An Antibody Fv on the Acidic Helix Face of a Streptomyces RelE/ParE-Family Toxin

The target is a RelE/ParE-family toxin of a type II toxin-antitoxin system from Streptomyces, and the binder is an antibody Fv, a paired VH and VL. Nothing here was measured in a laboratory: the structures are predicted, and each effect is called from a structure prediction model's own rating of the interface. Binder residues carry the prefix H: or L: and are numbered sequentially along each chain; residues without a prefix belong to the toxin.

Toxin sequence: MPKNRRRALVTFHETAERQLAALADDDLARLDPVLDAIADAPDIGRPLRDSPLREYQQNSVRVIYYATTLGTIIVVAYVEV
Starting Fv sequence: VH: EVQLVESGGGLVQPGGSLRLSCAASEFTISDYWMSWVRQAPGKGLEWVSVIRPTGSTYYADSVKGRFTISRDSSKNTLYLQMNSLRAEDTAVYYCARGNGRQRFAYWGQGTLVTVSS VL: DIQMTQPPSPLFASVGDRVTITCRASQSVSVFLAWYQQKPGKAPKLLIYKASKLQSGVPSRFSGSGSETEFTLTISSLQPDDFATYYCQQGGYQGSTFGQGTKVEIK

Co-folded model of the target and the binder:
Amino acid sequence: MPKNRRRALVTFHETAERQLAALADDDLARLDPVLDAIADAPDIGRPLRDSPLREYQQNSVRVIYYATTLGTIIVVAYVEV
Amino acid sequence: EVQLVESGGGLVQPGGSLRLSCAASEFTISDYWMSWVRQAPGKGLEWVSVIRPTGSTYYADSVKGRFTISRDSSKNTLYLQMNSLRAEDTAVYYCARGNGRQRFAYWGQGTLVTVSS
Amino acid sequence: DIQMTQPPSPLFASVGDRVTITCRASQSVSVFLAWYQQKPGKAPKLLIYKASKLQSGVPSRFSGSGSETEFTLTISSLQPDDFATYYCQQGGYQGSTFGQGTKVEIK
Repeated sequence: MPKNRRRALVTFHETAERQLAALADDDLARLDPVLDAIADAPDIGRPLRDSPLREYQQNSVRVIYYATTLGTIIVVAYVEV
Repeated sequence: EVQLVESGGGLVQPGGSLRLSCAASEFTISDYWMSWVRQAPGKGLEWVSVIRPTGSTYYADSVKGRFTISRDSSKNTLYLQMNSLRAEDTAVYYCARGNGRQRFAYWGQGTLVTVSS
Repeated sequence: DIQMTQPPSPLFASVGDRVTITCRASQSVSVFLAWYQQKPGKAPKLLIYKASKLQSGVPSRFSGSGSETEFTLTISSLQPDDFATYYCQQGGYQGSTFGQGTKVEIK
């Protein structure tokens, strides 16, 4: 196990925040494990061409995000539930 | 009906350890975001820790490195292991069920921890 | 950590008053703000979630408004049962933070 620096802090771009505000509790619950996976391993998502963005998809939930340079903060840009 | 019952509080000396339990009924504890929230006598509420359905954990800075949240699915019970206790850890400790946005609709009645010489 | 600031206690009011309690976040929390009522010796009770949604079983005289950094809990006509301490809480994805509480006391 690598040295425990810890899970990244998950933050949300304004677009993603509006999406989350509109989601029902059941859809928020489906999003939770996907965001946990990204926070635990910020490089899990595949890089999107010509951008710092990454895409991670599991169980019909898709998240577009980027990690800051140190990998300590995740910025969620878009969700699709 | 959903119920949460805390136990394990008591009097302990500074530097000591204590393990709190929260027995859950009418739901499977590992399916939910389970949290500990404490309240010092005469003071406000302070969030302490959460365990996620995935098993990942997060802690308030004031307890990080000293407290460990865990659960036992076979007993449907949440735990808080508290080590290196300090006077400022004296509080009623509540168990709460929430979601990923930490909306706490269900609370236990609390268990008192007193840290004093 | 996101800090949540409420007015100092106590807030004095009479039965029938319109009571407002404000809550300010040190940074945006979107709409993920909850309000709780607590009476001595009891666990907190959820009143409002997502800034403005009324929890089941809560009287309609309670309402919430606001977004981002500024939020308000309103009691349209204070009842004797409403003398209590009120907490705002930001519901973060990793952690959470409560305001220090505002006690509503009889004038």

The modelled site is mostly helical, with a strand beside it. It offers acidic side chains (Glu17, Asp25, Asp26, Asp32, Asp36), greasy ones (Val10, Phe12, Leu20, Leu28, Leu35) and, at one edge, the basic Arg7. In the starting Fv, H:Arg52 forms a salt bridge with Asp36 and H:Arg103 one with Asp25. H:Trp33 hydrogen-bonds to Asp32, L:Phe32 rests on Leu20, and L:Tyr93 sits among Val10, Asp32 and Leu35. This Fv is the first parent sequence.

The first design puts leucine in place of H:Arg52 and isoleucine in place of H:Thr57, both in heavy CDR 2, and glutamate in place of L:Gln55 in light CDR 2. The modelled interaction gets weaker, and the parent sequence stays. In the parent, H:Arg52 pairs with Asp36, the backbone of H:Thr57 hydrogen-bonds to Arg7, and L:Gln55 has no steady contact. The new complex is not placed reliably enough to read contacts. Leucine cannot replace arginine's charge, a likely part of the loss, but the three edits are not separated.

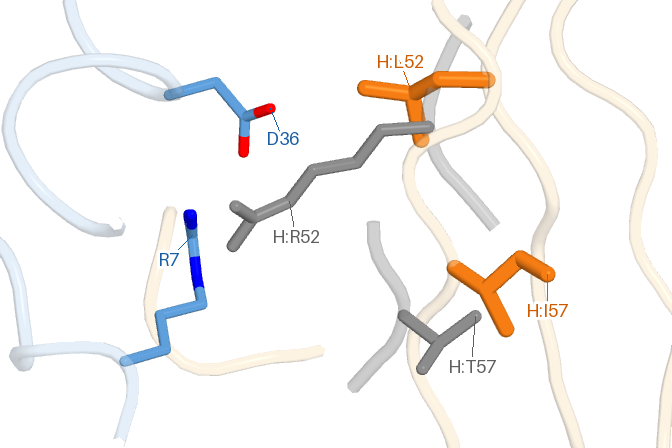
Leucine in place of H:Arg52 and isoleucine in place of H:Thr57, near Arg7 and Asp36; old side chains are gray, new ones orange and the toxin's blue. Dashes in these pictures mark polar contacts in a single prediction; a bond that most other predictions lack is treated as absent in the text.

The second design has a single edit in heavy CDR 3, asparagine in place of H:Arg101. Predicted affinity falls, so the edit is dropped. In the parent this arginine only grazes Phe12 and Leu20, and the model gives no dependable position for the asparagine. The contacts do not explain the result, though losing a positive charge near an acidic surface may contribute.

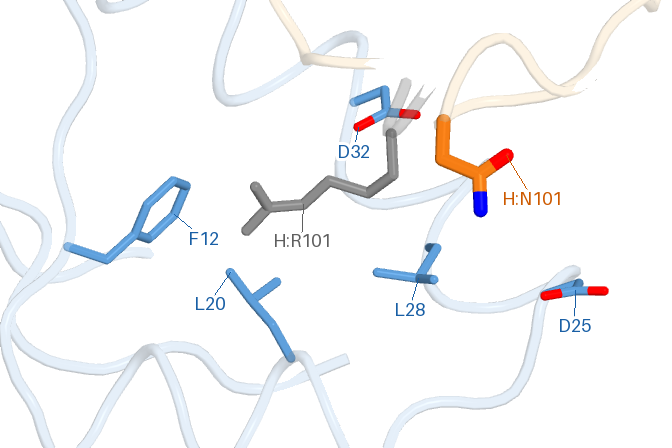
Asparagine in place of H:Arg101, with Phe12, Leu20, Asp25, Leu28 and Asp32.

The third design returns to heavy CDR 2 with proline in place of H:Arg52 as its only edit. It is predicted to be harmful, and the parent sequence is kept. The arginine's salt bridge with Asp36 has no possible counterpart in uncharged proline, which probably accounts for some of the drop. The new interface itself is too uncertain to describe.

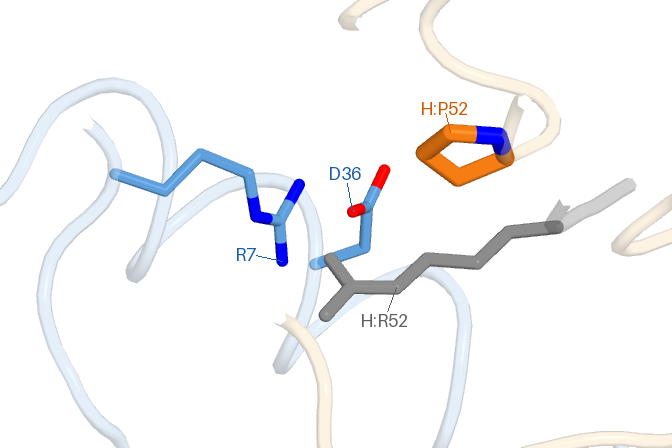
Proline in place of H:Arg52, with Arg7 and Asp36.

The fourth design changes the light chain twice: phenylalanine in place of L:Lys50 in CDR 2 and asparagine in place of L:Tyr93 in CDR 3. The calculation disfavors the pair, and neither edit is carried on. L:Lys50 had hydrogen-bonded to the backbone of Leu23; L:Tyr93 had rested on Val10, Asp32 and Leu35 and hydrogen-bonded to Asp36 and to the backbones of Asp32 and Asp36. Asparagine lacks the aromatic ring, a plausible cost beside Val10 and Leu35, but the modelled pose is unreliable and the edits are not told apart.

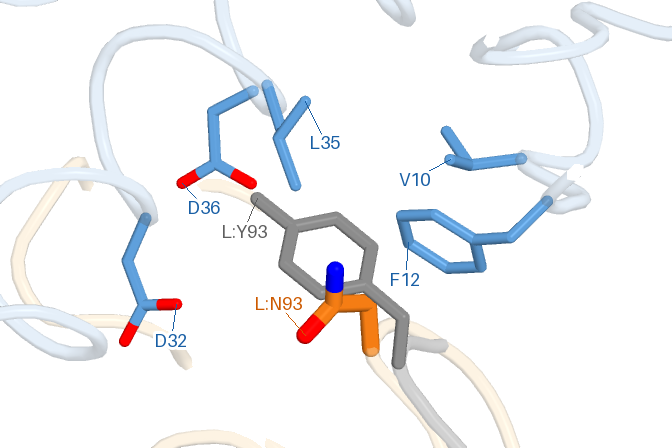
Asparagine in place of L:Tyr93, laid onto the earlier design's pose, with Val10, Phe12, Asp32, Leu35 and Asp36.

In the fifth design, phenylalanine in place of H:Arg52 is combined with isoleucine in place of H:Thr57. Predicted affinity falls again relative to the parent sequence, which remains in use. The edits put at risk the salt bridge to Asp36 and the backbone hydrogen bond to Arg7, but no trustworthy arrangement shows what replaces them. Phenylalanine is large but uncharged, so bulk alone probably does not make up for the arginine.

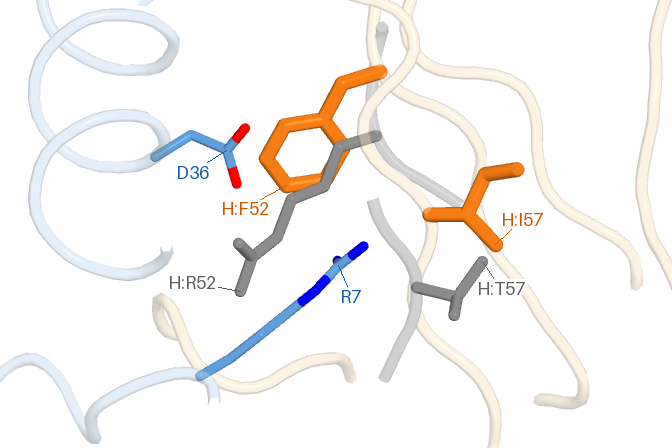
Phenylalanine in place of H:Arg52 and isoleucine in place of H:Thr57, with Arg7 and Asp36.

The sixth design places isoleucine in place of H:Thr28 in heavy CDR 1 and phenylalanine in place of L:Tyr93. The pair is predicted to be advantageous, and this design becomes the parent sequence. Residue H:28 has no steady contact before or after. L:Phe93 gives up the tyrosine's hydrogen bonds but still lies against Val10, Asp32 and Leu35, and now Asp36. Elsewhere H:Arg101 gains a salt bridge with Asp32, L:Lys50 one with Asp25, and L:Ser28 a hydrogen bond to Glu17, while H:Thr54 loses its packing on Asp36. The kept aromatic ring may matter more than the lost hydroxyl, though the two edits are not isolated.

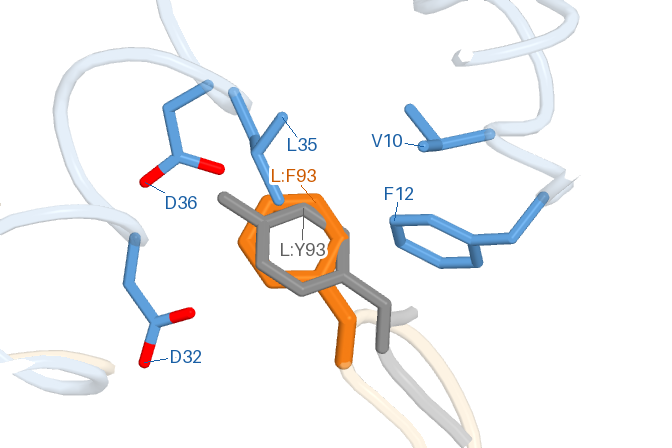
Phenylalanine in place of L:Tyr93, with Val10, Phe12, Asp32, Leu35 and Asp36.

The seventh design carries aspartate in place of H:Arg101, lysine in place of L:Ser28 and isoleucine in place of L:Val31. The modelled interaction gets weaker, and the parent stays. H:Arg101 had bridged to Asp32; the aspartate only brushes Leu28. L:Lys28 loses the serine's hydrogen bond to Glu17, while L:Ile31 rests on Ala21 as valine did. The pose shifts, and H:Trp33 and H:Arg52 both pick up Asp32. A negative charge at H:101 seems ill-suited to this acidic face, but the edits came together.

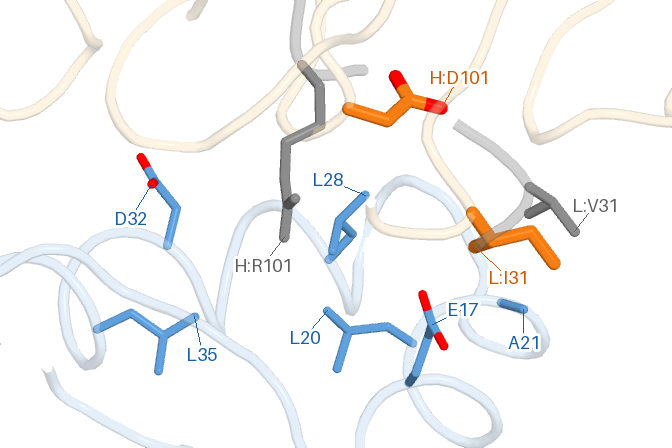
Aspartate in place of H:Arg101 and isoleucine in place of L:Val31, with Glu17, Leu20, Ala21, Leu28, Asp32 and Leu35.

The eighth design has alanine in place of H:Ser56 in heavy CDR 2, serine in place of H:Arg103 in heavy CDR 3 and isoleucine in place of L:Phe32 in light CDR 1. It is predicted to be severely damaging and is set aside. The parent residues had, in turn, a hydrogen bond to Asp36, a salt bridge with Asp25, and packing on Leu20 and Leu28. Losing the charge at H:103 is one likely cost, but the new pose is not firm enough to apportion blame.

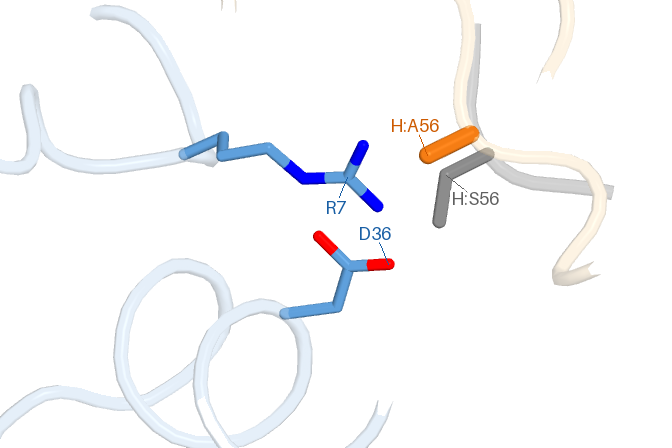
Alanine in place of H:Ser56, with Arg7 and Asp36.

The ninth design joins alanine in place of H:Ser56, phenylalanine in place of H:Tyr59 and serine in place of H:Arg101. Predicted affinity falls steeply, and the parent sequence is unchanged. H:Tyr59 had no steady contact, whereas H:Ser56 hydrogen-bonded to Asp36 and H:Arg101 bridged to Asp32. Neither alanine nor serine can restore what its predecessor offered, which may explain part of the fall; the contacts that remain cannot be read with confidence.

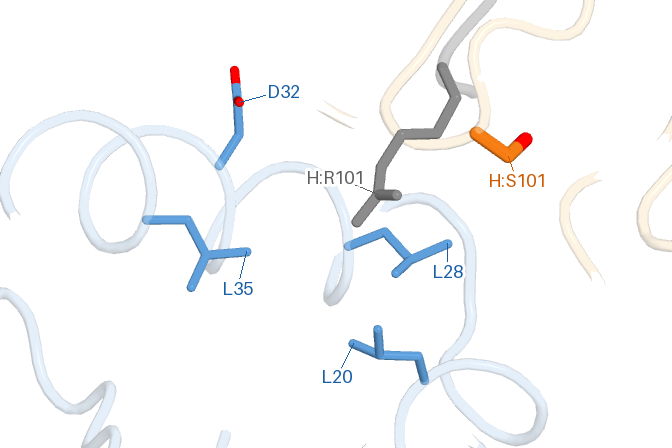
Serine in place of H:Arg101, with Leu20, Leu28, Asp32 and Leu35.

The tenth design tests one edit, isoleucine in place of H:Arg101. The calculation strongly disfavors it, and the arginine stays. That arginine lies on Asp32 and forms a salt bridge with it. Isoleucine is greasy and uncharged, so the lost pairing probably contributes, although the predicted complex is too loosely defined to show where isoleucine goes.

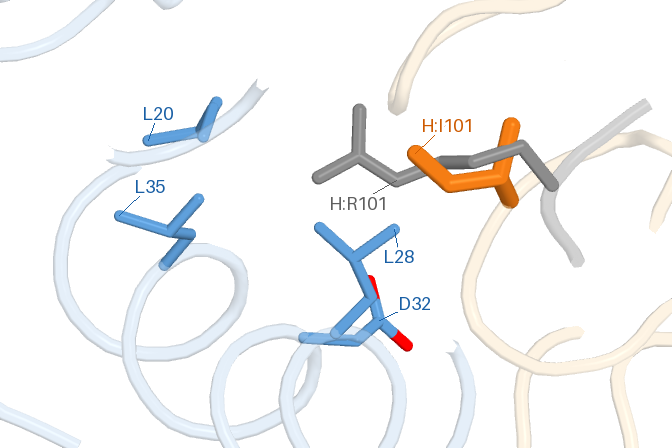
Isoleucine in place of H:Arg101, with Leu20, Leu28, Asp32 and Leu35.

The eleventh design combines lysine in place of H:Arg52, histidine in place of H:Arg101 and serine in place of L:Gly95 in light CDR 3. The modelled interaction gets stronger, and all three edits enter the parent sequence. H:Lys52 bridges to both Asp32 and Asp36, where the arginine had only Asp36. H:His101 leaves Asp32 and settles on Leu28; L:Ser95, like the glycine, has no steady contact. As the pose shifts, L:Lys50 trades its salt bridge with Asp25 for packing on Ala21 and hydrogen bonds to the backbones of Leu20 and Ala21, and L:Phe93 leaves Val10 and Asp36. Lysine's hold on Asp32 may offset the loss at H:101, but no single edit can be credited.

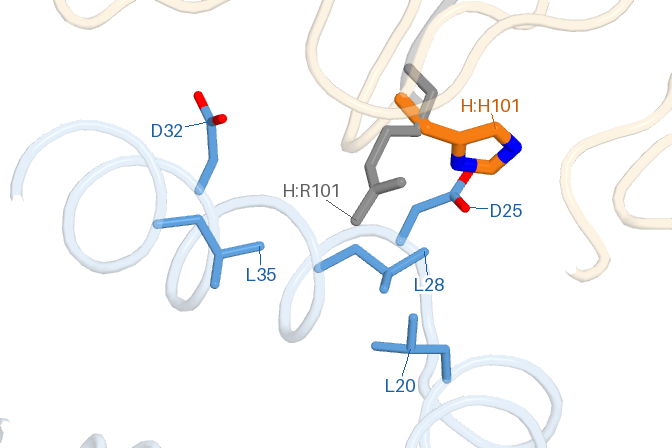
Histidine in place of H:Arg101, with Leu20, Asp25, Leu28, Asp32 and Leu35.

The twelfth design makes one edit, aspartate in place of H:Ser56. It is predicted to be highly damaging, and serine is retained. Serine had hydrogen-bonded to Asp36. Aspartate gains a salt bridge with Arg7, and H:Tyr58 a hydrogen bond to it, but the backbone bond from H:Thr57 to Arg7 disappears. The new acid also sits close to Asp36, and that repulsion is a likely reason the Arg7 pairing does not pay.

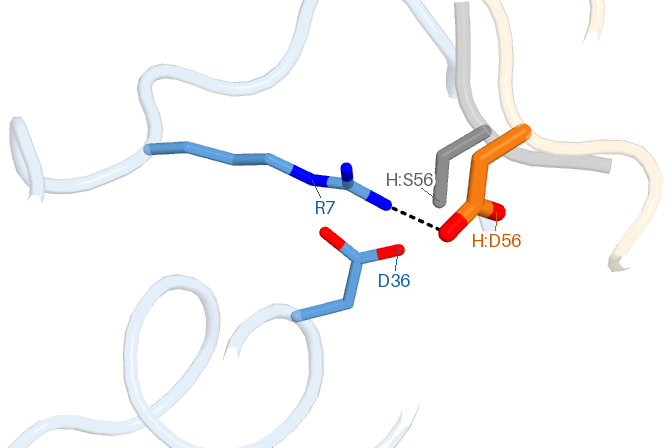
Aspartate in place of H:Ser56, with Arg7 and Asp36.

The thirteenth design takes arginine in place of H:Ser56, arginine in place of H:Asn99 in heavy CDR 3 and asparagine in place of L:Val31. Predicted affinity drops sharply, and none of the three is kept. H:Arg56 bridges to Asp40 and lies on Asp36 but crowds the like-charged Arg7, while H:Thr54 loses its hydrogen bond to Asp36. H:Arg99 gains a salt bridge with Asp26, and L:Asn31 still rests on Ala21. Repulsion from Arg7 may outweigh the new pairings, though the edits are not separated.

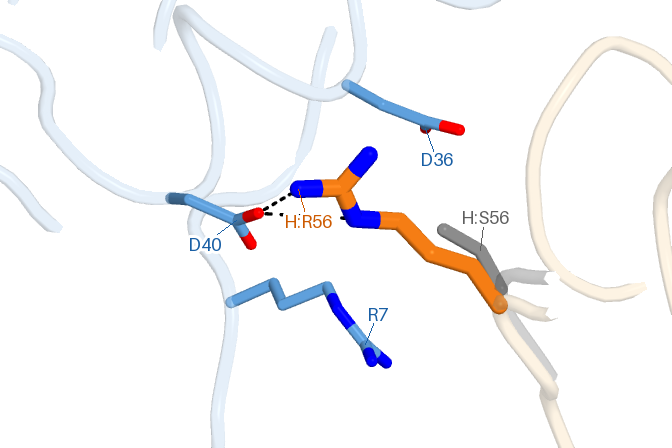
Arginine in place of H:Ser56, with Arg7, Asp36 and Asp40.

The fourteenth design puts arginine back in place of H:Lys52 and glycine in place of H:Ser56. Together they are predicted to be very harmful, and the parent sequence holds. H:Lys52 had bridged to Asp32 and Asp36, and H:Ser56 had hydrogen-bonded to Asp36. Arginine keeps the positive charge, so the missing serine side chain may be the larger loss, but without a settled pose this stays a guess.

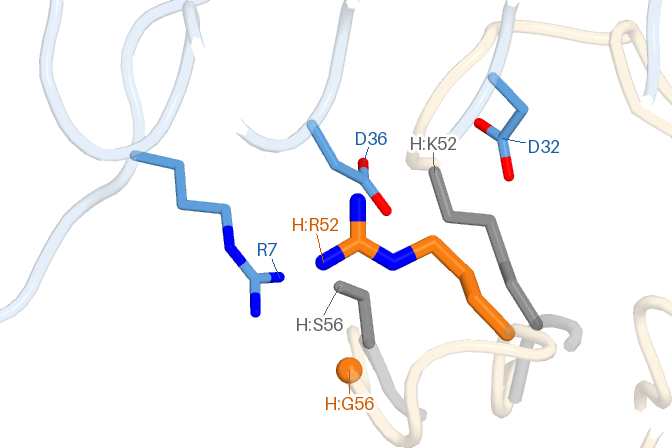
Arginine in place of H:Lys52 and glycine in place of H:Ser56, laid onto the earlier design's pose, with Arg7, Asp32 and Asp36.

The fifteenth design makes a single edit in heavy CDR 3, alanine in place of H:Gly98. Predicted affinity rises, and the alanine joins the parent sequence. Neither residue has a steady contact with the toxin, so any benefit must be indirect. Nearby, H:Tyr58 gains hydrogen bonds to Arg7 and Asp36 and H:Asn99 one to Asp26, while H:Thr54 loses its own to Asp36. Why one methyl group brings this about is not shown by the contacts.

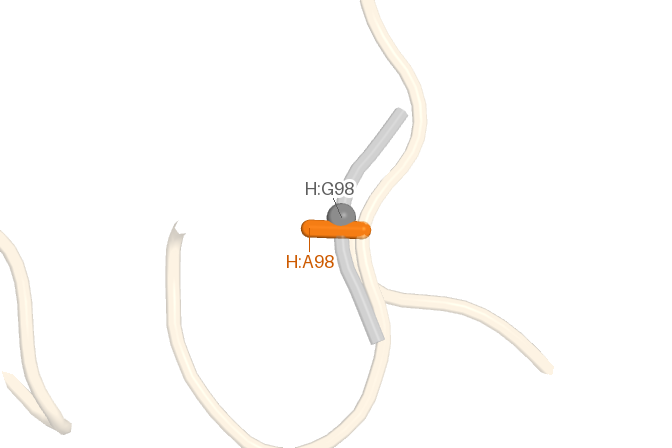
Alanine in place of H:Gly98, with no toxin residue close enough to be drawn.

The sixteenth design pairs histidine in place of H:Tyr58 with arginine in place of H:Gly100. The calculation disfavors it heavily, and the parent sequence stands. H:Tyr58 had packed on Arg7 and hydrogen-bonded to Arg7 and Asp36; histidine merely skims Arg7. H:Arg100 gains a salt bridge with Asp26, but hydrogen bonds from H:Ser56 to Arg7, H:Asn99 to Asp26 and H:His101 to Asp25 are lost. The new charge apparently does not repay those losses, though the two edits cannot be weighed separately.

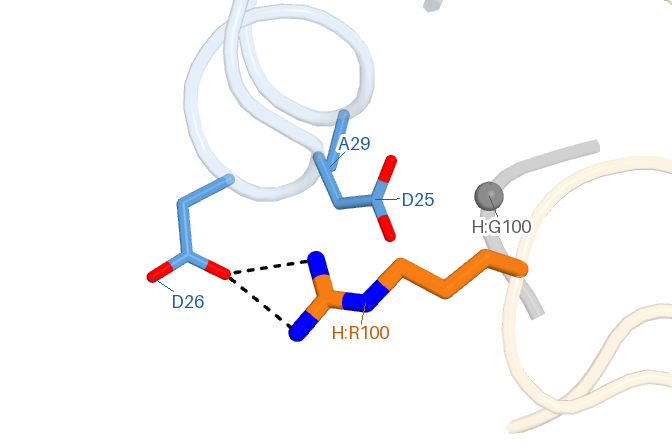
Arginine in place of H:Gly100, with the old binder laid onto the new pose and Asp25, Asp26 and Ala29 shown.

The overall best is therefore the fifteenth design, predicted to bind far better than the starting Fv. It carries H:Ile28, H:Lys52, H:Ala98, H:His101, L:Phe93 and L:Ser95.

Best Fv sequence: VH: EVQLVESGGGLVQPGGSLRLSCAASEFIISDYWMSWVRQAPGKGLEWVSVIKPTGSTYYADSVKGRFTISRDSSKNTLYLQMNSLRAEDTAVYYCARANGHQRFAYWGQGTLVTVSS VL: DIQMTQPPSPLFASVGDRVTITCRASQSVSVFLAWYQQKPGKAPKLLIYKASKLQSGVPSRFSGSGSETEFTLTISSLQPDDFATYYCQQGGFQSSTFGQGTKVEIK

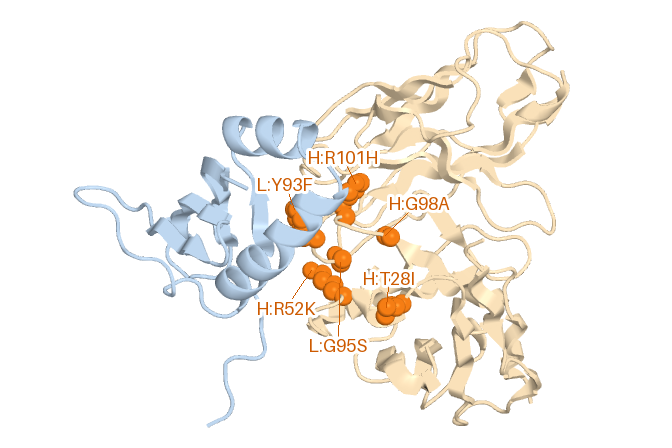
The whole final complex, with the toxin pale blue, the binder pale orange and the side chains that differ from the start as orange spheres.

What this toxin wants, as far as the predictions go, is positive charge placed precisely against its acidic helix. H:52 should be basic: leucine, proline and phenylalanine all fared worse, proline on its own, while lysine in the best design reaches both Asp32 and Asp36. H:56 favors serine, small and polar, between Arg7 and Asp36. Aspartate alone was strongly disfavored there, and alanine, glycine and arginine each appeared in designs that fell far, always with other edits. L:93 favors an aromatic ring against Phe12, Leu28 and Leu35; phenylalanine came in with a gain and asparagine with a loss, each alongside another edit. H:101 depends on its surroundings: asparagine and isoleucine failed alone in the predictions, yet histidine was accepted together with H:Lys52. H:Tyr58, H:Arg103 and L:Phe32 look worth keeping for their polar, charged and greasy contacts respectively, although each was tested only in combination. The predictions advise against acids facing the toxin's aspartates, against greasy replacements for the basic residue at H:52, and against assuming that a new salt bridge pays for the contacts it displaces.